Minibinder variants against a Bacillaceae hydrolase

The target was a hydrolase from Bacillaceae. Its binding site combined a tyrosine-bearing loop near the N-terminus, a short polar loop and a helix rich in charged residues and serines. The binder was a helical protein of 88 residues.

Target sequence: MRKLVAIDLDGTFLNQYYTISSLHASTVKKAQQKGAEIVIATGRANFDVQRLFQNEQLSTWVIGANGATTYDPEGNLSVALPMETIYAKEIITWLNEENYYYEIVTDNDIFITNKAKQLLQDEMDIVQNTDRSEMESARERQLGQANIQEIEDYIDVFQSKKEIYKITIVSFDEERRRVAADTLSKKGLNLFSSADFNLEIVDAKASKGNALKKLAKKLDMKQEDIIAIGDSMNDLPMLEIAGTKVAMGNATEEVKQHCDYTTETNEDDGVAHMLEREILQK

Starting binder sequence: MTEEELKKVKEQSQKDVIEIANDFEEKKGIKVNSDKDMKNVEILLAFKAKKLGEQIAGRPLTSEDQEKVFKIVREVVKDYKKWAEANS

Predicted complex (target, then binder):
């Protein structure tokens, strides 16, 4: 019986060190050999996911940038929902005026200004109500993303005529995150917080749930044949699409109560345990 | 990765864990002794150890290489935690 398995990335498919375990990689491949359709659903850009996949020789559907892109297992762009240029310009202008750290995510690159790293460091040195070790860990992960390109002026991205799929804001100051969320909550946009200290802005039609629903229709999959697994509240719309809803062991109690059962944590290969139960032992 | 390469990663990680923990204590003004603090130390150490492993091997690390490096990181953090508790 063919299944579509939607798997969240950070906190779910990735372990505590943000890498794919050997067991997760091998178990996904075994599930695919049994005929399962596997889709990774994430806020990350596709090229960051592909960097993770390369070392493991993995090939799946990828719903990236919170549903603003969907790539097939061969790496071809299947769905594209870029932001309208006028909205992107308005957002980026405001972010520059207010001295936020931000990233412009395109099809192959993440652009940051040449001032971005210093803005982030300056904020870390001032913020008192956020754990320093958490800020350092988050900074290292953010600056370690694939394909980061520094630019002098954000206008260079618009002159390149590249489509913008996501704008990411990082602030260690909770009040600054709240102000940005309130200010940028406008029609034509969708906002997510998929990692500590971030706010992600995409097109209004983009979400993991909408992308999964569209993929399921494309693959002629019924709700009963869809399995979804995640760890956080921002996964709930994706989980609602599925007939079988699985919470990671590291999920909040609220997420667990929404799901049909809880698997092991991401540190203990919870996705592999779910795939054994739902695909390989059947 | 060879055993010699992994030994180099371990030796540097033993130094790095101390540096990371000291940096947190200086900037926080309190001892690094909570499970949350030690978890964040472990994550930073893992990032540094993975980068070091790539430099030593001269290539990106495979999933198996990464798991061996992360095992070293957990051992180093465990040993550091025991030392810190004994010297508190």
């Amino acid at each position: 019986m063919r299944k579509l398995v939607a798997i969240d990335l950070d906190g779910t498919f990735l372990n505590q060190y943000y890498t794919i375990s050997s067991l997760h990689a091998s178990t996904v491949k075994k599930a695919q050999q049994k005929g399962a359709e596997i889709v990774i659903a994430t806020g990350r850009a596709n090229f960051d996911v592909q960097r993770l996949f390369q070392n493991e020789q993995l090939s799946t559907w990828v719903i990236g940038a919170n549903g603003a892109t969907t790539y097939d297992p061969e790496g071809n762009l299947s769905v594209a929902l870029p932001m309208e240029t006028i909205y992107a310009k308005e957002i980026i202008t405001w972010l520059n005026e207010e001295n936020y750290y931000y990233e412009i995510v395109t099809d192959n690159d993440i652009f940051i200004t040449n001032k971005a790293k210093q803005l982030l460091q300056d904020e870390m040195d001032i913020v008192q109500n956020t754990d320093r070790s958490e800020m350092e860990s988050a900074r290292e992960r953010q600056l370690g993303q694939a394909n980061i390109q520094e630019i002098e002026d954000y206008i260079d991205v618009f002159q390149s005529k590249k489509e913008i799929y996501k704008i990411t804001i990082v602030s260690f100051d909770e009040e600054r995150r709240r102000v940005a969320a309130d200010t940028l909550s406008k029609k034509g946009l969708n906002l997510f917080s998929s990692a500590d200290f971030n706010l992600e802005i995409v097109d209004a039609k983009a979400s993991k749930g909408n992308a999964l629903k569209k993929l399921a229709k494309k693959l002629d999959m019924k709700q009963e044949d869809i399995i979804a697994i995640g760890d956080s509240m921002n996964d709930l719309p994706m989980l609602e699409i599925a007939g079988t809803k699985v919470a990671m062991g590291n999920a909040t109690e609220e997420v667990k109560q929404h799901c049909d059962y809880t698997t092991e944590t991401n540190e203990d290969d919870g996705v592999a345990h779910m795939l054994e139960r739902e695909i390989l032992q059947k | 990765m060879t055993e010699e390469e992994l030994k180099k990663v371990k030796e540097q990680s033993q130094k790095d864990v101390i540096e990371i923990a000291n940096d947190f204590e200086e900037k926080k003004g309190i001892k690094v002794n909570s499970d949350k603090d030690m978890k964040n130390v472990e994550i930073l150490l893992a990032f540094k150890a993975k980068k070091l492993g790539e430099q030593i091997a001269g290539r990106p690390l495979t999933s198996e290489d990464q798991e061996k490096v992360f095992k070293i990181v957990r051992e180093v953090v465990k040993d550091y935690k025991k030392w810190a508790e004994a010297n508190s």

The binder's first helix faced the target's D131 to E136. Its second helix reached both that region and the loop around the target's Y17, while its third lay against the target's Y17, T19, S22 and E56. All structures and changes in binding were computed, and none was measured.

The first variant combined K15I and F70N. The predicted binding call against the target was a loss. K15, in the first helix, had no stable target contact, whereas F70, in the third, rested against the target's Y17 and T19. The variant could not be placed reliably, and the effects of the two edits could not be separated.

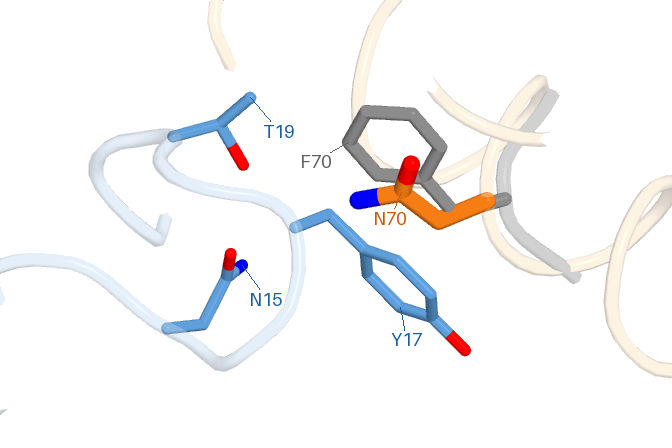
F70N beside the target's N15, Y17 and T19, with the old side chain in gray, the new one in orange and target residues in blue. Each close-up shows one of several predicted models, with close polar atoms joined by dashes; a bond that most other predictions lack is treated as absent in the text.

For the variant carrying K39H and A46M, predicted affinity fell sharply relative to the starting design. In the second helix, K39 had touched the target's Q16 and formed a salt bridge with its E267, and A46 had sat against the target's Y17. No dependable pose emerged. A lost charge pair or crowding by the larger methionine could have been responsible.

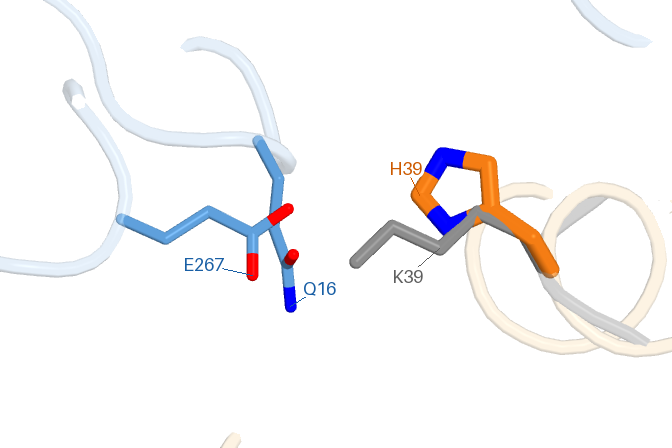
K39H, laid onto the earlier design's pose, with the target's Q16 and E267.

Per the model, F24I probably enhanced recognition of the target. This first-helix phenylalanine had lain against the target's S133 and E136, and isoleucine kept only S133. Elsewhere, the binder's F47 gained packing with the target's Y18 and R141, and the binder's Q66 gained a hydrogen bond to the target's T19. The smaller side chain may have let the helices settle more closely. This variant became the running best.

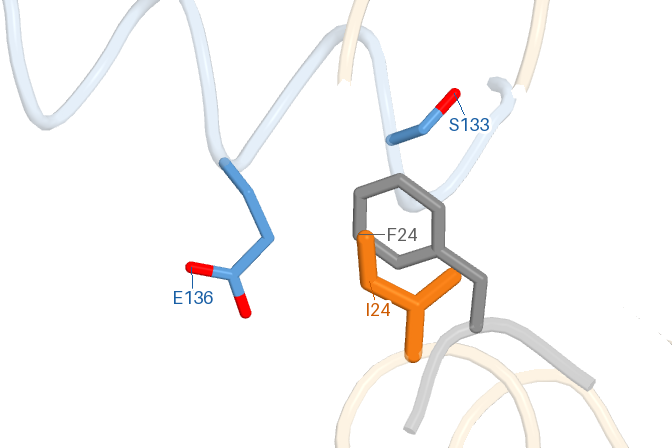
F24I with the target's S133 and E136.

The computed binding call for K28G was a large gain. K28, in the first helix, had formed a salt bridge with the target's D131 while pressing against its R132, which glycine only grazed. The binder's K36 now paired with D131, and its I24 and N40 gained packing with the target's R132 and S137, respectively. Removing a long, positive side chain beside an arginine plausibly relieved crowding and repulsion. K28G was carried forward with F24I.

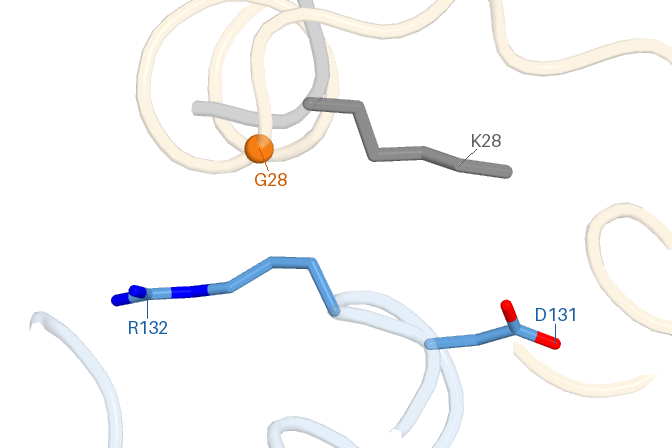
K28G with the target's D131 and R132.

For the I24Q and P60Q variant, modelled affinity dropped far below the running best. Q24 only brushed the target's R132, S133 and E136, while Q60, in a binder loop, gained packing and a hydrogen bond with the target's N55. The binder's K36, D37 and N40 lost interactions with the target's D131, S133 and S137, respectively. These losses suggested loosening around position 24, though neither edit was tested alone.

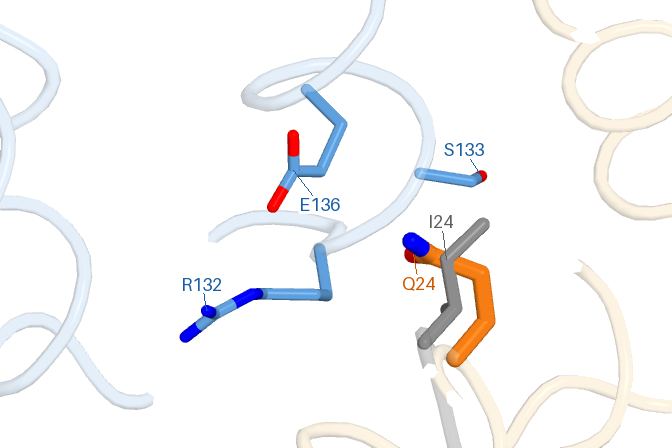
I24Q with the target's R132, S133 and E136.

According to the model, K39I probably impaired recognition severely. In the running best, this second-helix lysine made only glancing contact with the target's E267, yet the variant had no reliable bound arrangement. The contacts did not explain so large an effect.

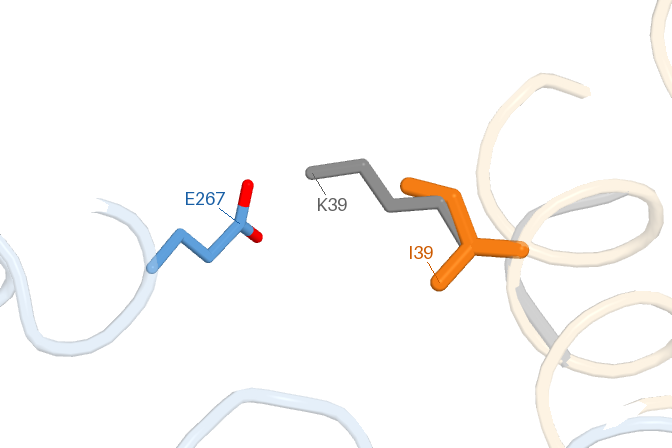
K39I, laid onto the earlier design's pose, with the target's E267.

The predicted call for I24K with E42L was a large loss. I24 had nestled against the target's R132 and S133, and E42, in the second helix, had touched and hydrogen-bonded to the target's Y17. The variant's placement was uncertain. Lysine would bring positive charge near R132, and leucine's side chain cannot form the hydrogen bond, so either edit could have contributed.

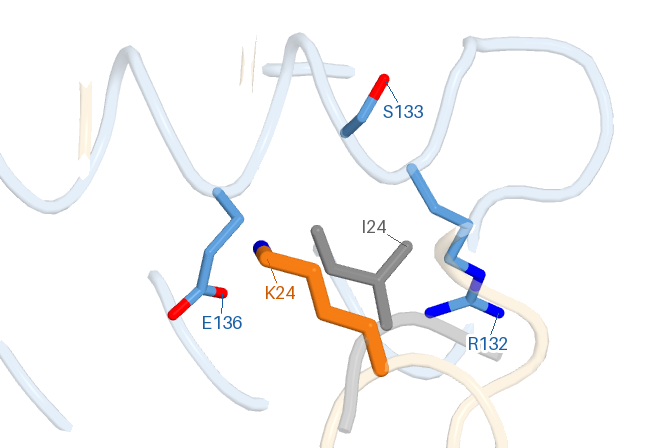
I24K with the target's R132, S133 and E136.

With K27D and L44N together, expected affinity fell steeply from the running best. K27, in the first helix, had leaned on the target's R132 despite their like charges. L44, in the second, had covered the target's E136, S137 and E140. Aspartate might in principle pair with R132, but no trustworthy pose showed this. Losing leucine's nonpolar packing was one possible cause, although K27D could not be excluded.

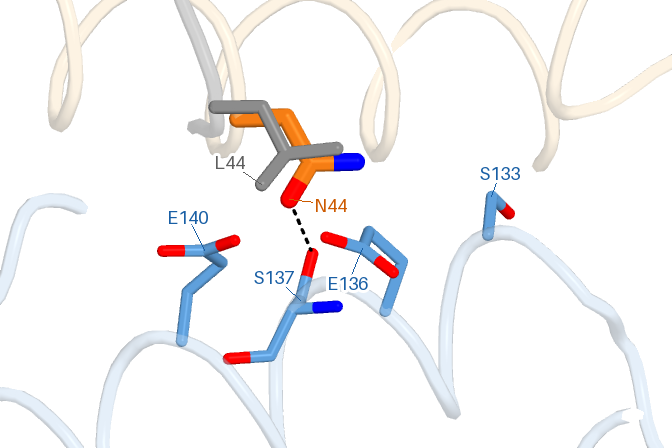
L44N with the target's S133, E136, S137 and E140.

Per the model, N40A probably weakened recognition of the target. From the second helix, N40 had packed against and hydrogen-bonded to the target's S133 and S137. Alanine retained only packing with S133. The binder's K39 gained contact with the target's Q16, and its D37 no longer sat near the like-charged D131 of the target, but this apparently did not make up for the lost serine interactions.

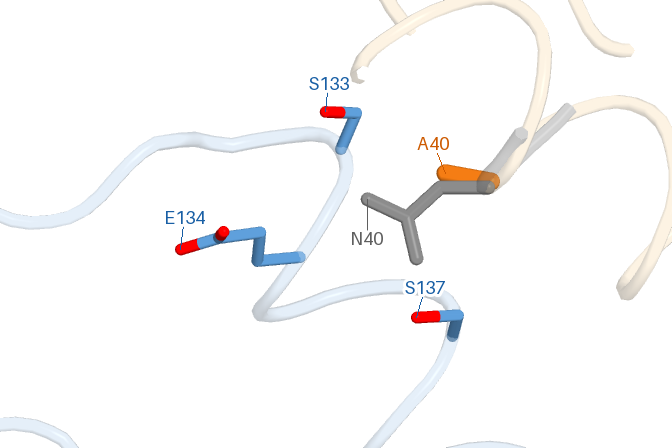
N40A with the target's S133, E134 and S137.

The computed call for I43F was essentially no change. I43, in the second helix, had only skimmed the target, whereas phenylalanine lay against the target's Y17, Y18, S137, E140 and R141. Meanwhile, the binder's K36 lost its salt bridge to the target's D131, and its F47 lost contact with Y18. The gains and losses may have cancelled, and the edit was not kept.

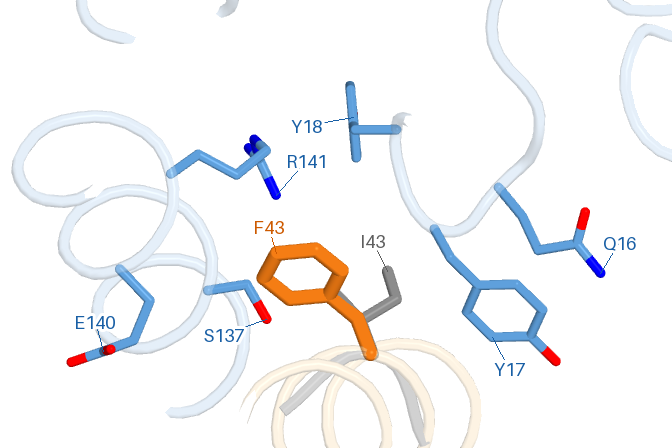
I43F with the target's Y17, Y18, S137, E140 and R141.

For the I24H variant, predicted affinity fell far below the running best. Histidine still met the target's R132 and S133, as isoleucine had. However, the binder's D37 lost its hydrogen bond to S133, and its N40 and F47 lost packing with the target's S137 and Y18, respectively. A polar ring seemed to seat the binder less well than a compact aliphatic side chain.

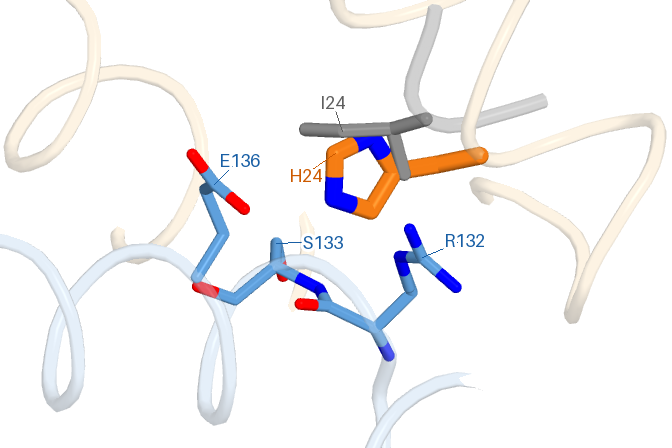
I24H with the target's R132, S133 and E136.

The model indicated that S63D probably impaired recognition greatly. S63, in the third helix, had touched the target's S22 and hydrogen-bonded to its E56. Aspartate stayed against S22 but replaced that bond with a negative charge beside E56, a likely source of repulsion. The binder's K50 also left the target's T19, and its E67 lost a hydrogen bond to the S22 backbone.

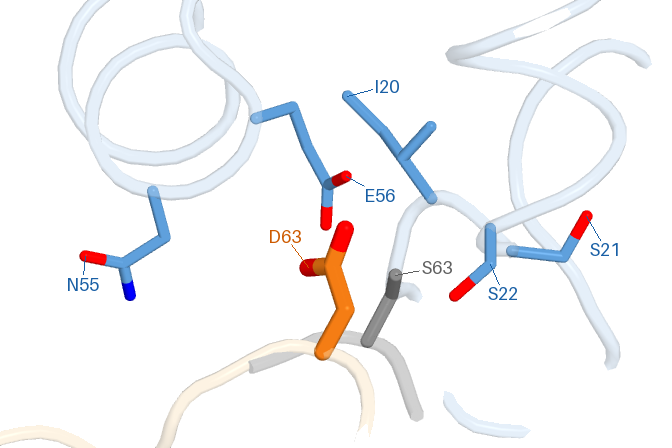
S63D with the target's S22, N55 and E56.

The predicted binding call for E67D with F70N, both in the third helix, was a gain. The shorter D67 preserved hydrogen bonding to the backbone and side chain of the target's S22. N70 stayed against the target's Y17 and exchanged packing with its T19 for a hydrogen bond. The binder's S63 and R74 gained packing with the target's E56 and Y17, respectively, while its K50 lost packing and its Q66 a hydrogen bond with T19. F70N had earlier fared worse alongside K15I in a different background, so neither edit could be credited alone. Both joined the running best.

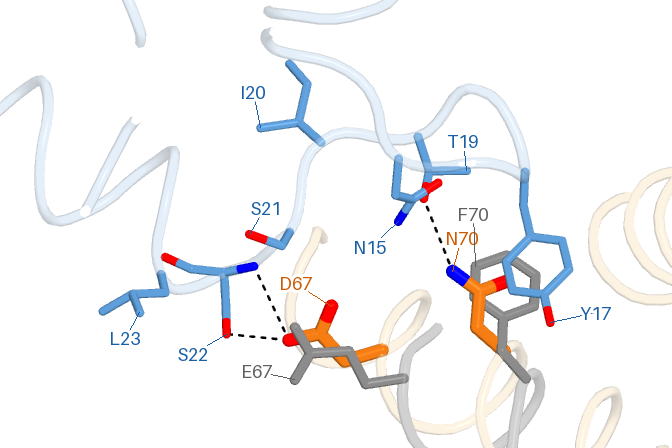
F70N and E67D with the target's Y17, T19 and S22.

For the E42R and D67P variant, computed affinity dropped sharply relative to the running best. E42 had hydrogen-bonded to the target's Y17, and D67 to its S22. No convincing complex was obtained. Arginine reversed the charge at position 42, while proline removed a hydrogen-bonding side chain and could have distorted the third helix, so either might have caused the drop.

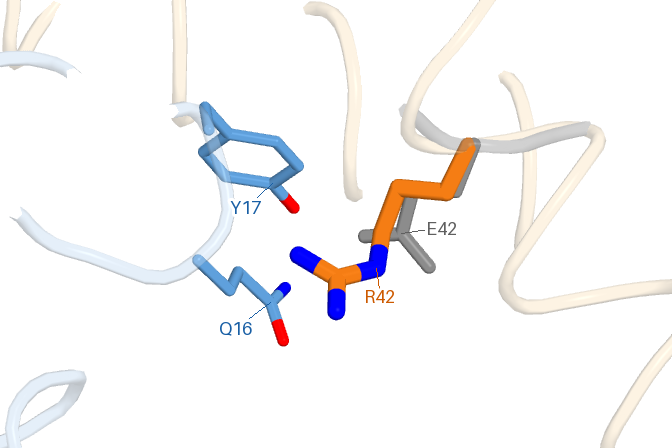
E42R, laid onto the earlier design's pose, with the target's Q16 and Y17.

Per the model, K51S probably left recognition of the target intact. K51, in the second helix, had scarcely reached the target's E140, and serine made no persistent contact. There was apparently little to lose at this position, and the edit was not kept.

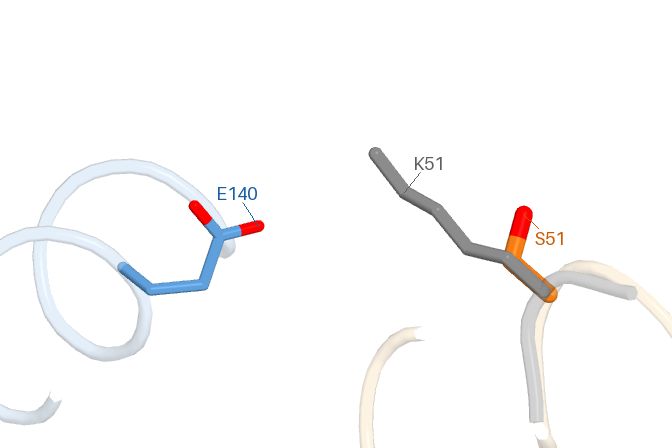
K51S with the target's E140.

The best design overall carried F24I, K28G, E67D and F70N. It was predicted to bind far better than the starting design, with a confidently modelled interface.

Final binder sequence: MTEEELKKVKEQSQKDVIEIANDIEEKGGIKVNSDKDMKNVEILLAFKAKKLGEQIAGRPLTSEDQDKVNKIVREVVKDYKKWAEANS

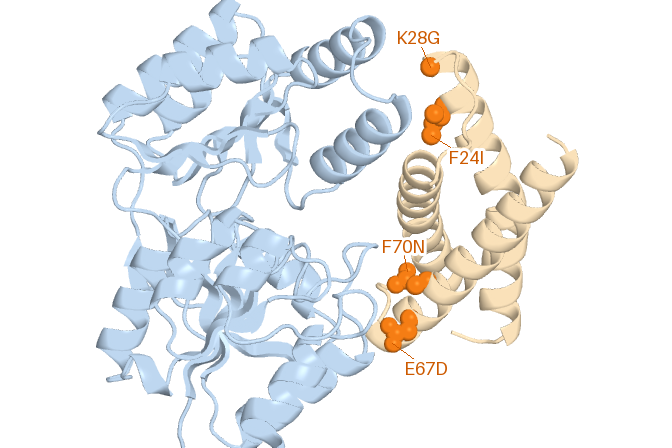
The final complex, with the target in pale blue, the binder in pale orange and side chains that differ from the start as orange spheres.

Along the target's D131 to R141 stretch, the predictions favored a compact nonpolar residue at binder position 24, glycine over lysine at 28 and a hydrogen-bonding asparagine at 40. The binder's K36 supplied salt bridges there, and its L44 and F47 supplied nonpolar packing. Across the target's Y17, T19, S22 and E56, the favored design used a small A46 and hydrogen-bonding side chains at binder positions 42, 63, 67 and 70, although of these only 63 was tested alone. The predictions argued against histidine at 24, isoleucine in place of K39, alanine at 40 and a negative charge at 63. Less directly, paired edits argued against other polar residues at 24, replacing E42 or L44, bulk at 46 and proline at 67.